# Changing a nanobody against a Rieske domain

The target is a Rieske 2Fe-2S domain-containing protein from Betaproteobacteria.

Target sequence: MPWKKVCSLNDLEKDQIAEFDVQGVLVAVVRGENQPVVIPPMCPHLEEPLCEGVCDGRTLTCHKHLWQWDLETGNPMGLAQKPLKRYDSKVEGDTLFALIDQEILYDYE

Starting nanobody, numbered sequentially along its chain: DVQLVESGGGLVQPGGSLRLSCAASESLFKGYIMAWYRQGPGEQRELVAVINDDGDTVYADSVKGRFTISRDNAKNMVYLLMSNLRPEDTAVYYCNRGLYGPWGQGTQVTVSS

Here is the predicted structure of the unmutated complex.
Amino acid sequence: MPWKKVCSLNDLEKDQIAEFDVQGVLVAVVRGENQPVVIPPMCPHLEEPLCEGVCDGRTLTCHKHLWQWDLETGNPMGLAQKPLKRYDSKVEGDTLFALIDQEILYDYE
Amino acid sequence: DVQLVESGGGLVQPGGSLRLSCAASESLFKGYIMAWYRQGPGEQRELVAVINDDGDTVYADSVKGRFTISRDNAKNMVYLLMSNLRPEDTAVYYCNRGLYGPWGQGTQVTVSS
């Protein structure tokens, strides 16, 4: 089964950005206004942790250069020039699962 | 021993201006993104403005063009200059490093005739 447990939703506050180790793959989880989103932990722009940024419920903002993304679509907003990649995810009961076949990485060149 | 102290709130007429201040400890402030939040009566706390260590900013749509966030890195201070205030801006305003740790007491802004 490729679905892997990430965390309990009871461990996430609204708009919190938290990191989890999922069987050797580090991910970030953002609990926005809708479904939680599971993403690579580093910013698409530079190798900067997204958990140091902010979420307003809908928009994720990276702390370094304030690149922004629509959390539900991954579409870039404002100055962002790359999409936010995401893992497929689902919630069963109060547990968040993500479909992690291989670690998603960005090319910073 | 990490502290956030908001100040500068008050009663102001619609169209008026106020400048909020936030004093933070160096350990909370230096090198980090800082933000202002607000919570109106019966509402959830919402993000208002964000400023990174380099001074770049992002604003909520409801305050763009009226509010200006700034920071003084030498004094570990963050400011929110609020102009053209409206009754819907009435709230307790808080500063923080994102959702880091405990919130301060906040500073009340009331916009009323």
């Amino acid at each position: 089964m490729p679905w892997k447990k990430v965390c309990s939703l009871n461990d996430l506050e609204k708009d919190q950005i938290a990191e989890f180790d999922v069987q050797g793959v580090l991910v970030a989880v953002v609990r926005g206004e809708n479904q939680p989103v599971v993403i690579p932990p580093m910013c698409p722009h530079l190798e900067e942790p997204l958990c140091e940024g902010v979420c307003d419920g809908r928009t994720l903002t990276c702390h370094k250069h304030l690149w922004q993304w629509d959390l539900e679509t991954g579409n870039p907003m404002g100055l962002a020039q790359k999409p936010l990649k995401r893992y497929d995810s689902k919630v069963e009961g109060d547990t968040l699962f993500a479909l992690i076949d291989q670690e998603i990485l960005y090319d910073y060149e | 021993d990490v502290q956030l102290v908001e100040s500068g709130g008050g009663l102001v007429q619609p169209g008026g201006s106020l400048r909020l201040s936030c004093a933070a400890s160096e350990s909370l402030f230096k090198g980090y993104i800082m933000a202002w939040y607000r919570q109106g009566p019966g509402e959830q706390r919402e993000l208002v403005a964000v400023i990174n260590d380099d001074g770049d900013t992002v604003y909520a749509d409801s305050v763009k063009g009226r509010f200006t966030i700034s920071r003084d890195n030498a004094k570990n201070m963050v400011y929110l200059l609020m102009s053209n205030l409206r009754p819907e801006d009435t709230a307790v305003y808080y500063c923080n490093r994102g959702l880091y740790g405990p919130w301060g007491q906040g500073t009340q802004v009331t916009v009323s005739s």

The structures and binding effects that follow may be plausible, but they are computed rather than measured.

## Trial 1

Problem: What does G98->Y do in the binder's CDR3?

Solution: Predicted affinity falls sharply. G98 only grazes target V54, and with tyrosine no reliable pose emerges. There may be no room for a ring here. The starting sequence remains the working design.

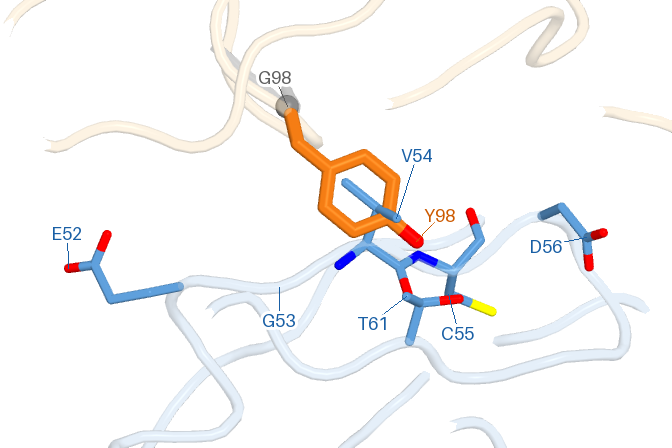
G98->Y, overlaid on the earlier pose near target E52, G53 and V54, with the old side chain gray, the new orange and target residues blue. Dashes in these pictures mark polar contacts in a single prediction; the text counts only contacts that most of the models share.

## Trial 2

Problem: Can lysine stand in for arginine in CDR3, as R97->K?

Solution: The variant is predicted to bind worse and is dropped. R97 lies at the edge of contact with target E52, while the lysine variant has no dependable pose. Positive charge alone is apparently insufficient.

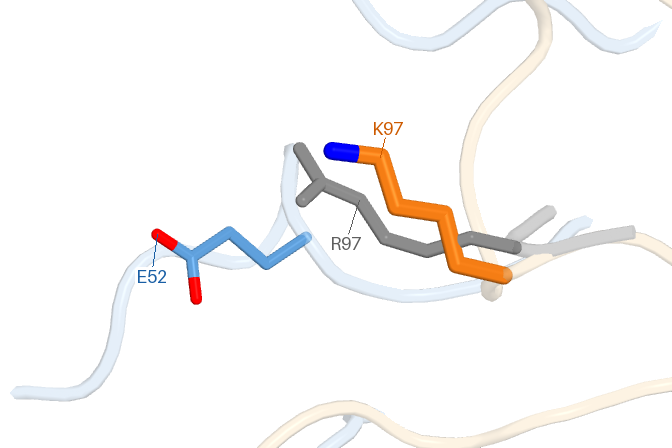
R97->K beside target E52.

## Trial 3

Problem: Does swapping isomers in CDR1, I33->L, matter?

Solution: It is predicted to stabilize the complex, and L33 enters the working design. Both residues rest against target H63, so the contacts do not explain the gain. Leucine, branching farther from the backbone, may fit more comfortably.

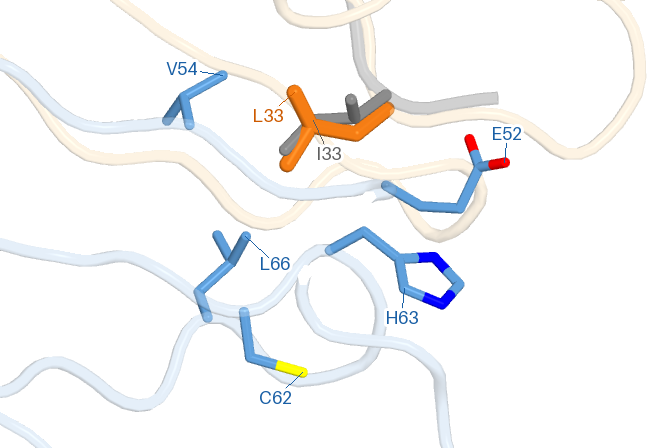
I33->L near target V54, H63 and L66.

## Trial 4

Problem: How does CDR3 respond to L99->N/Y100->H?

Solution: Predicted affinity rises greatly, and both changes are kept. N99 only brushes target D15 and Q16, where leucine lay snugly. H100, however, hydrogen-bonds to the backbone of target C51, whereas tyrosine had no lasting contact. That bond may contribute, but neither change is tested alone.

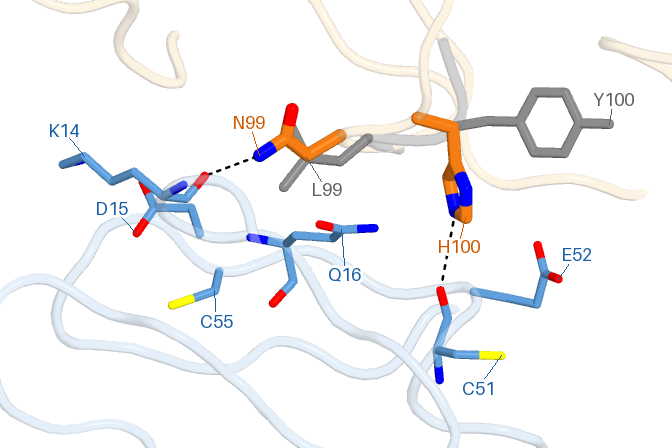
L99->N/Y100->H near target D15, Q16 and C51.

## Trial 5

Problem: What follows from D56->W/G98->S, in CDR2 and CDR3?

Solution: The pair is predicted to destabilize the complex and is set aside. Binder W56 adds target H65 to the existing L66 contact. S98 presses against target E52 and G53 and hydrogen-bonds to the E52 backbone, where glycine only skimmed G53 and V54. These added contacts leave the loss unexplained.

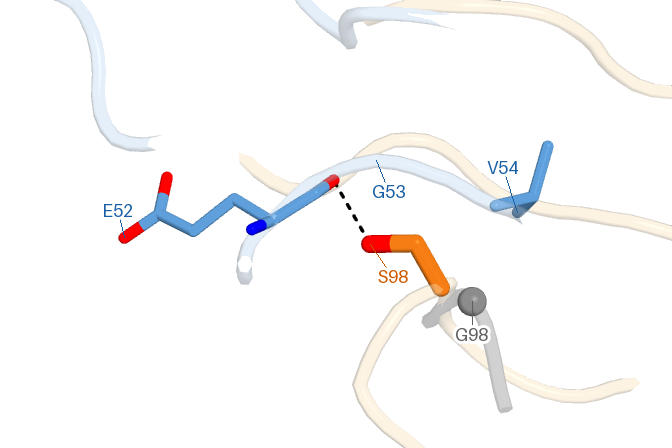
G98->S beside target E52, G53 and V54.

## Trial 6

Problem: What happens with aromatic rings in CDR1 and CDR3, L33->W/G98->F?

Solution: The variant is predicted to bind far more weakly and is discarded. L33 sat against target H63 and G98 close to G53 and V54, but now no convincing pose appears. Either ring could crowd the interface.

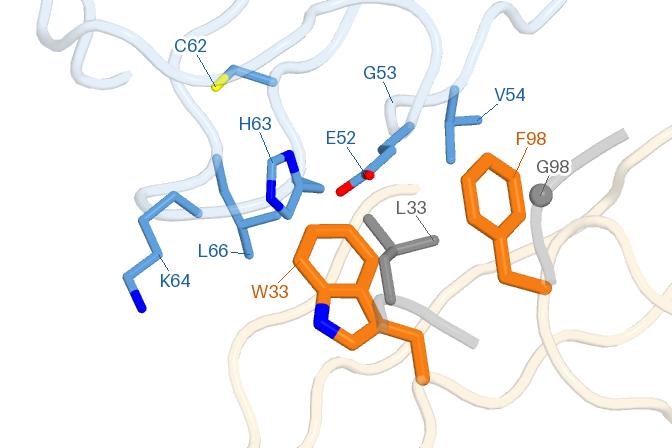
L33->W/G98->F near target G53, V54 and H63.

## Trial 7

Problem: What is the effect of R97->Y in CDR3?

Solution: Predicted affinity falls, so arginine stays. In the working design, R97 now forms a salt bridge with target E52. Neutral tyrosine makes no sustained contact, suggesting that the bridge matters.

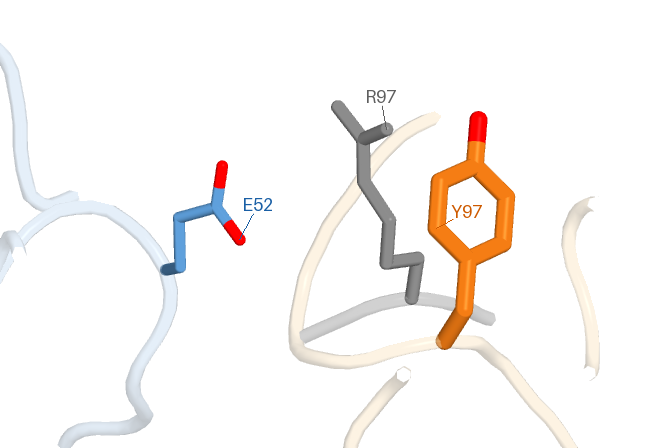
R97->Y near target E52.

## Trial 8

Problem: How does an acid fare in CDR1, with Y32->E?

Solution: This change is predicted to destabilize the complex and is not kept. The tyrosine ring lies against target E52. Glutamate puts another negative charge there, probably trading packing for repulsion.

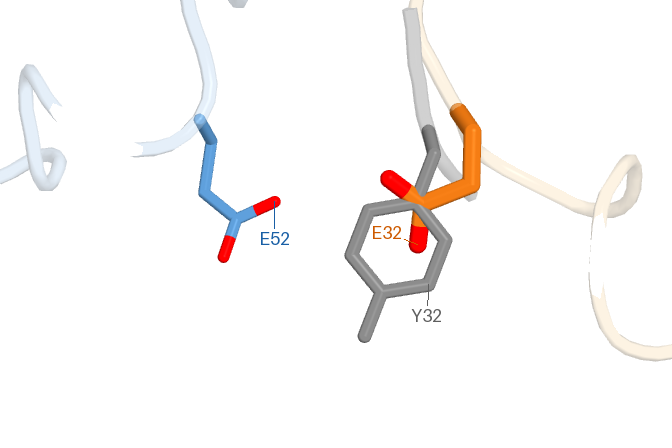
Y32->E beside target E52.

## Trial 9

Problem: What does L33->F/V50->F do across CDR1 and CDR2?

Solution: Predicted affinity falls steeply, and neither change is adopted. Binder L33 and V50 contact target H63 and V54 respectively, while the variant finds no reliable pose. The rings may overfill this area, though their separate effects are unknown.

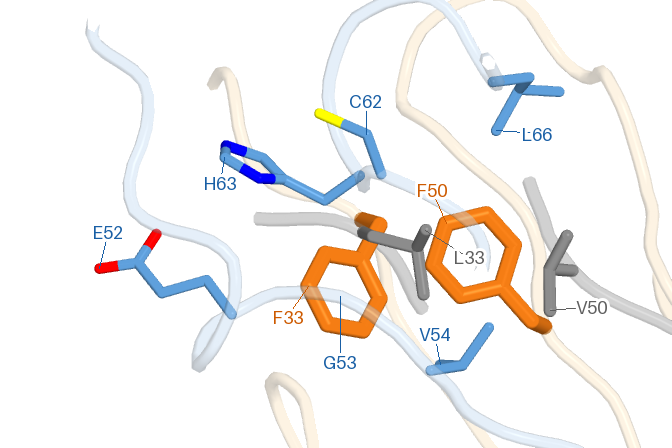
L33->F/V50->F near target V54, H63 and L66.

## Trial 10

Problem: What about shrinking a CDR1 residue and enlarging one in CDR3, L33->V/G98->K?

Solution: The pair is predicted to bind much worse and is dropped. No trustworthy pose remains. Valine may fall short of target H63, or lysine may not fit where glycine approached G53 and V54.

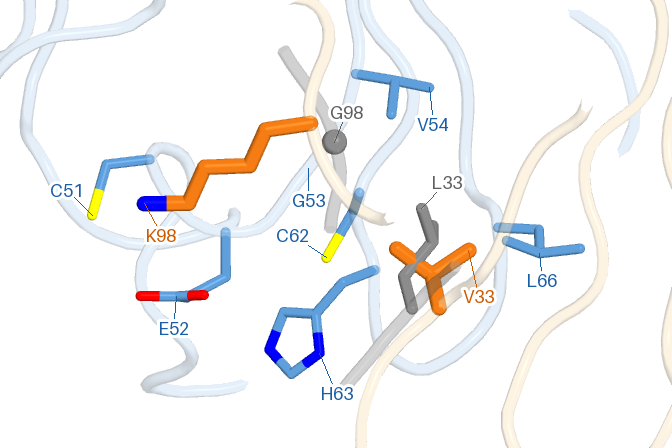
L33->V/G98->K near target G53, V54 and H63.

## Trial 11

Problem: How does Y32->W/N99->T, in CDR1 and CDR3, compare?

Solution: It is predicted to bind more tightly and becomes the working design. The broader W32 ring retains the contact with target E52 and also reaches H63. T99 settles against target Q16 and hydrogen-bonds to the I17 backbone, replacing asparagine's glancing contacts. Either change, or both, could be responsible.

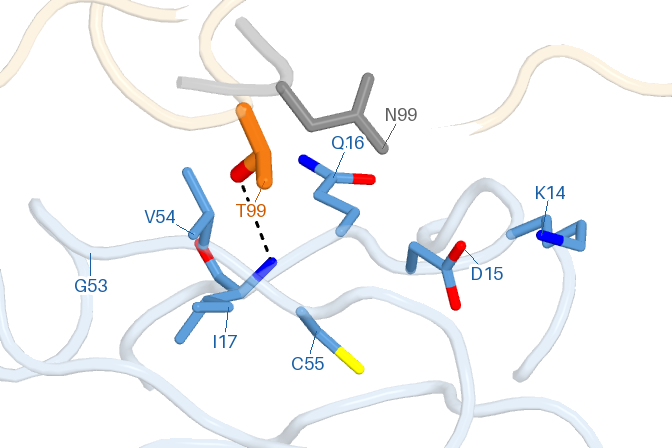
N99->T near target D15, Q16 and I17.

## Trial 12

Problem: What comes of the conservative pair L33->I/D56->E, in CDR1 and CDR2?

Solution: It is predicted to destabilize the complex greatly and is left behind. I33 keeps target H63 and adds L66, while binder E56, like the aspartate, hardly meets the target. Binder V58 gains target Q68, but T99 loses its bond to I17. Trial 3 also favors leucine, although E56 may share the cost here.

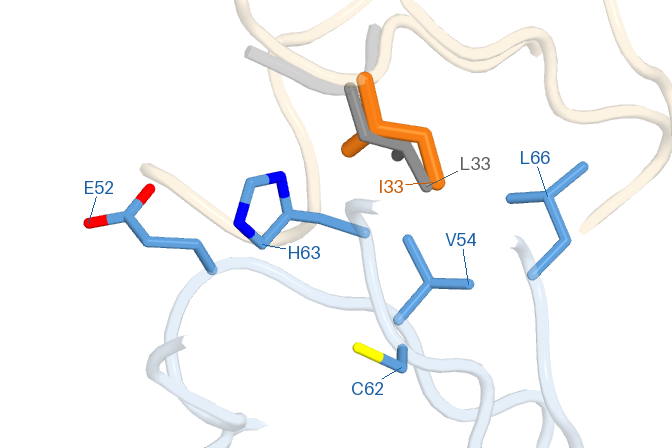
L33->I near target H63 and L66.

## Trial 13

Problem: Can another polar residue serve in CDR2, with N52->H?

Solution: The variant is predicted to bind far worse, so asparagine stays. Binder N52 hydrogen-bonds to the backbone of target K64 and lies against L66. Histidine yields no credible pose, perhaps because its ring cannot reproduce the amide's geometry.

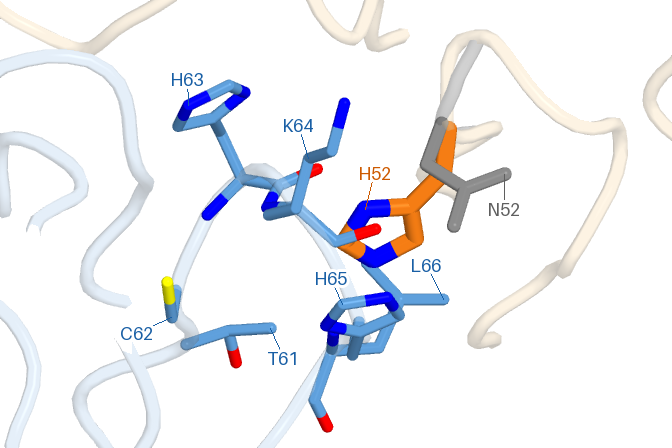
N52->H, overlaid on the earlier pose near target K64 and L66.

## Trial 14

Problem: What does R97->Y/T99->N do within CDR3?

Solution: Predicted affinity falls, and the working design stands. The salt bridge to target E52 and the bond to I17 disappear, with N99 merely skimming the surface. Binder W32 also leaves E52 and H63. New contacts from binder L33 and V58 apparently do not compensate.

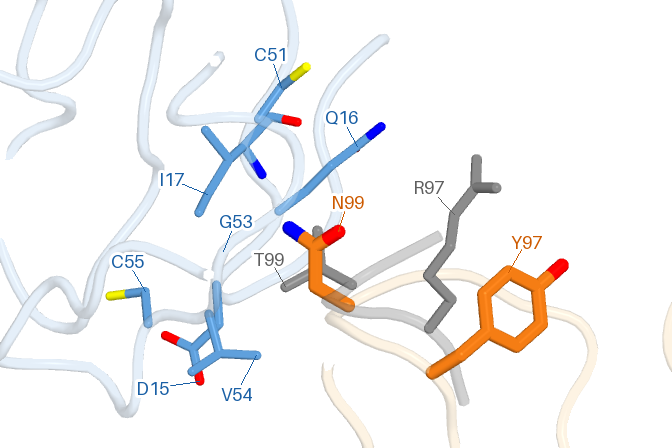
R97->Y/T99->N near target Q16, I17 and V54.

## Trial 15

Problem: What is the result of G31->D in CDR1?

Solution: The variant is predicted to bind more weakly and is not retained. Glycine grazed target H63, whereas aspartate has no stable contact. Binder D53 gains a salt bridge to target K64, but W32 loses its packing and T99 its bond to I17. Replacing glycine may reshape the loop and shift the pose.

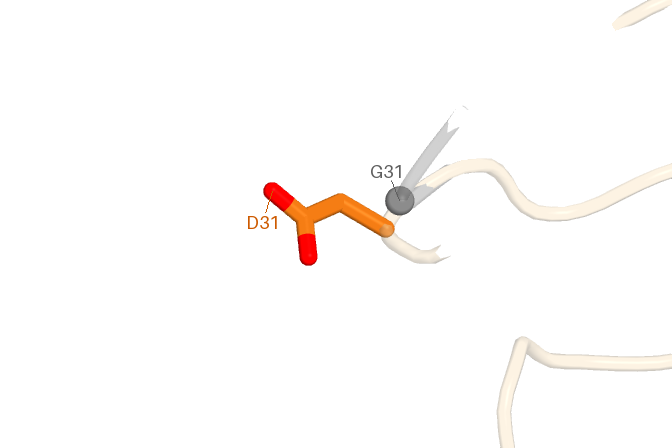
G31->D, with no target residue close enough to be drawn.

## Trial 16

Problem: How does the binder take L33->P/G98->F, in CDR1 and CDR3?

Solution: Predicted affinity falls heavily, and both changes are dropped. No dependable pose is found. Proline may distort the backbone facing target H63, and phenylalanine may crowd E52, G53 and V54, which glycine only brushed.

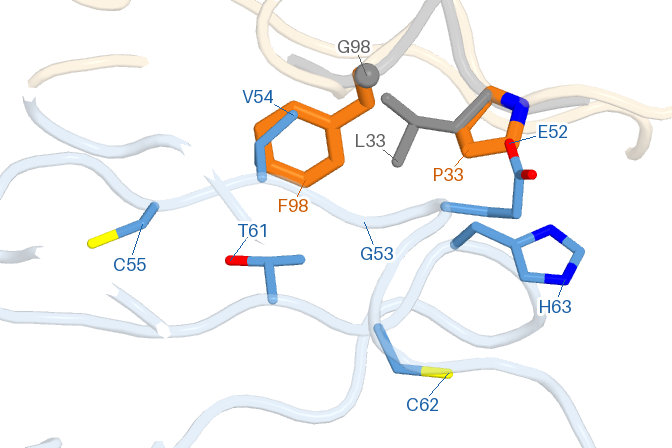
L33->P/G98->F, overlaid on the earlier pose near target G53, V54 and H63.

## Trial 17

Problem: What happens when CDR1 carries G31->S/L33->F?

Solution: The pair is predicted to bind much more weakly and is discarded. S31 loses glycine's light touch on target H63, while F33 spreads beyond H63 to G53, V54 and L66. Binder D53 and V58 gain contacts, but W32 and V50 lose their packing. The ring may displace its neighbours, though serine could also contribute.

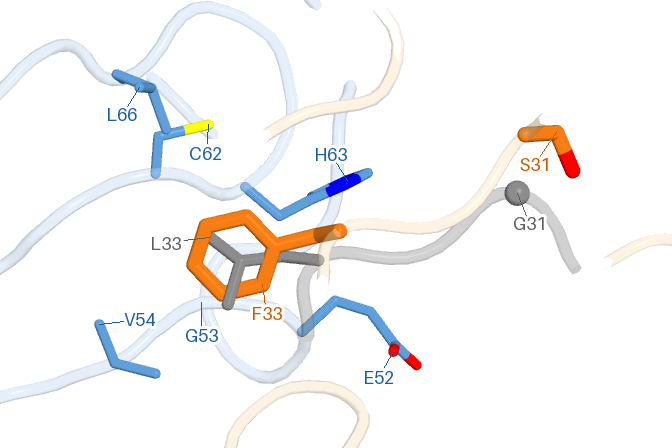
G31->S/L33->F near target G53, V54, H63 and L66.

## Trial 18

Problem: What does W32->Q/T99->R bring to CDR1 and CDR3?

Solution: It is predicted to destabilize the complex, so W32 and T99 remain. Q32 gives up target H63 and scarcely reaches E52. R99 leaves target Q16 and I17 for E52, and although binder H100 picks up Q16, the R97 salt bridge is lost. The arginines may compete for the same acid.

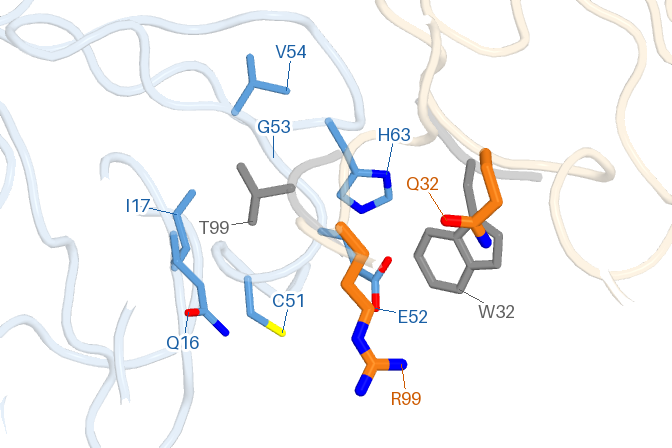
W32->Q/T99->R near target Q16, I17, E52 and H63.

## Trial 19

Problem: What is the effect of T57->A/R97->N, in CDR2 and CDR3?

Solution: The variant is predicted to bind worse and is not adopted. A57, like threonine, only brushes target L66, while N97 loses the salt bridge to E52. Binder H100 gains a hydrogen bond to target E13, but W32 leaves H63 and T99 loses its I17 bond. Earlier trials make arginine's removal the likelier cause.

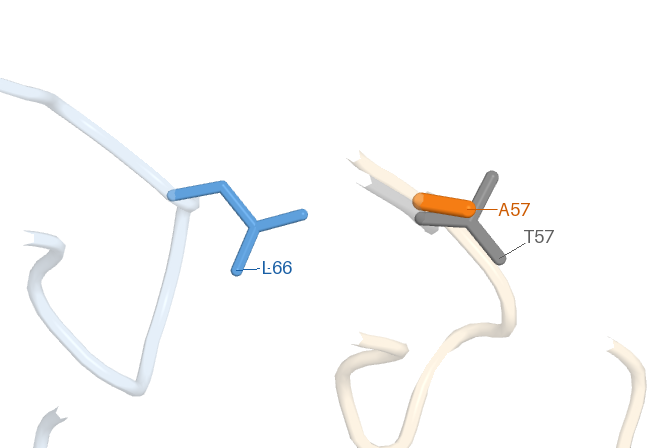
T57->A beside target L66.

## The final design

The best design comes from trial 11. It carries Y32->W/I33->L/L99->T/Y100->H and is predicted to bind far more tightly than the start, with a confidently modelled interface.

Final sequence: DVQLVESGGGLVQPGGSLRLSCAASESLFKGWLMAWYRQGPGEQRELVAVINDDGDTVYADSVKGRFTISRDNAKNMVYLLMSNLRPEDTAVYYCNRGTHGPWGQGTQVTVSS

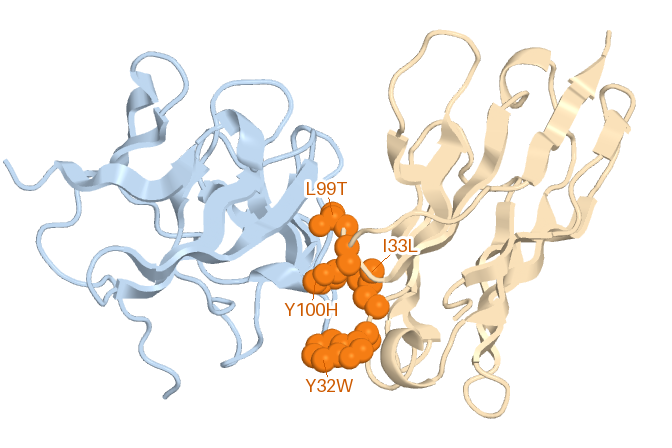
The final complex, with the target pale blue, the binder pale orange and side chains that differ from the start as orange spheres.

## What this target wants

Around target E52, the predictions favor arginine at binder position 97 for a salt bridge, a broad aromatic at 32 that also covers H63, and histidine at 100, which hydrogen-bonds to E52 in the final model. They also favor leucine at 33 against target H63, and compact polar residues that reach the target's backbone: N52 to K64 and T99 to I17. Support for W32, T99 and H100 comes from paired changes only.

Further packing comes from binder V50 on target V54, V58 on L66, and framework residues Q44 on K14 and L47 on V54 and D56.

The predictions favor keeping glycine at binder positions 31 and 98, and avoiding an acid at 32, histidine at 52 or any of the tested replacements for R97. Rings at 33 or 50 also fare poorly, though only in combinations. Extra contacts alone do not promise higher predicted affinity, particularly when they come at the expense of existing ones.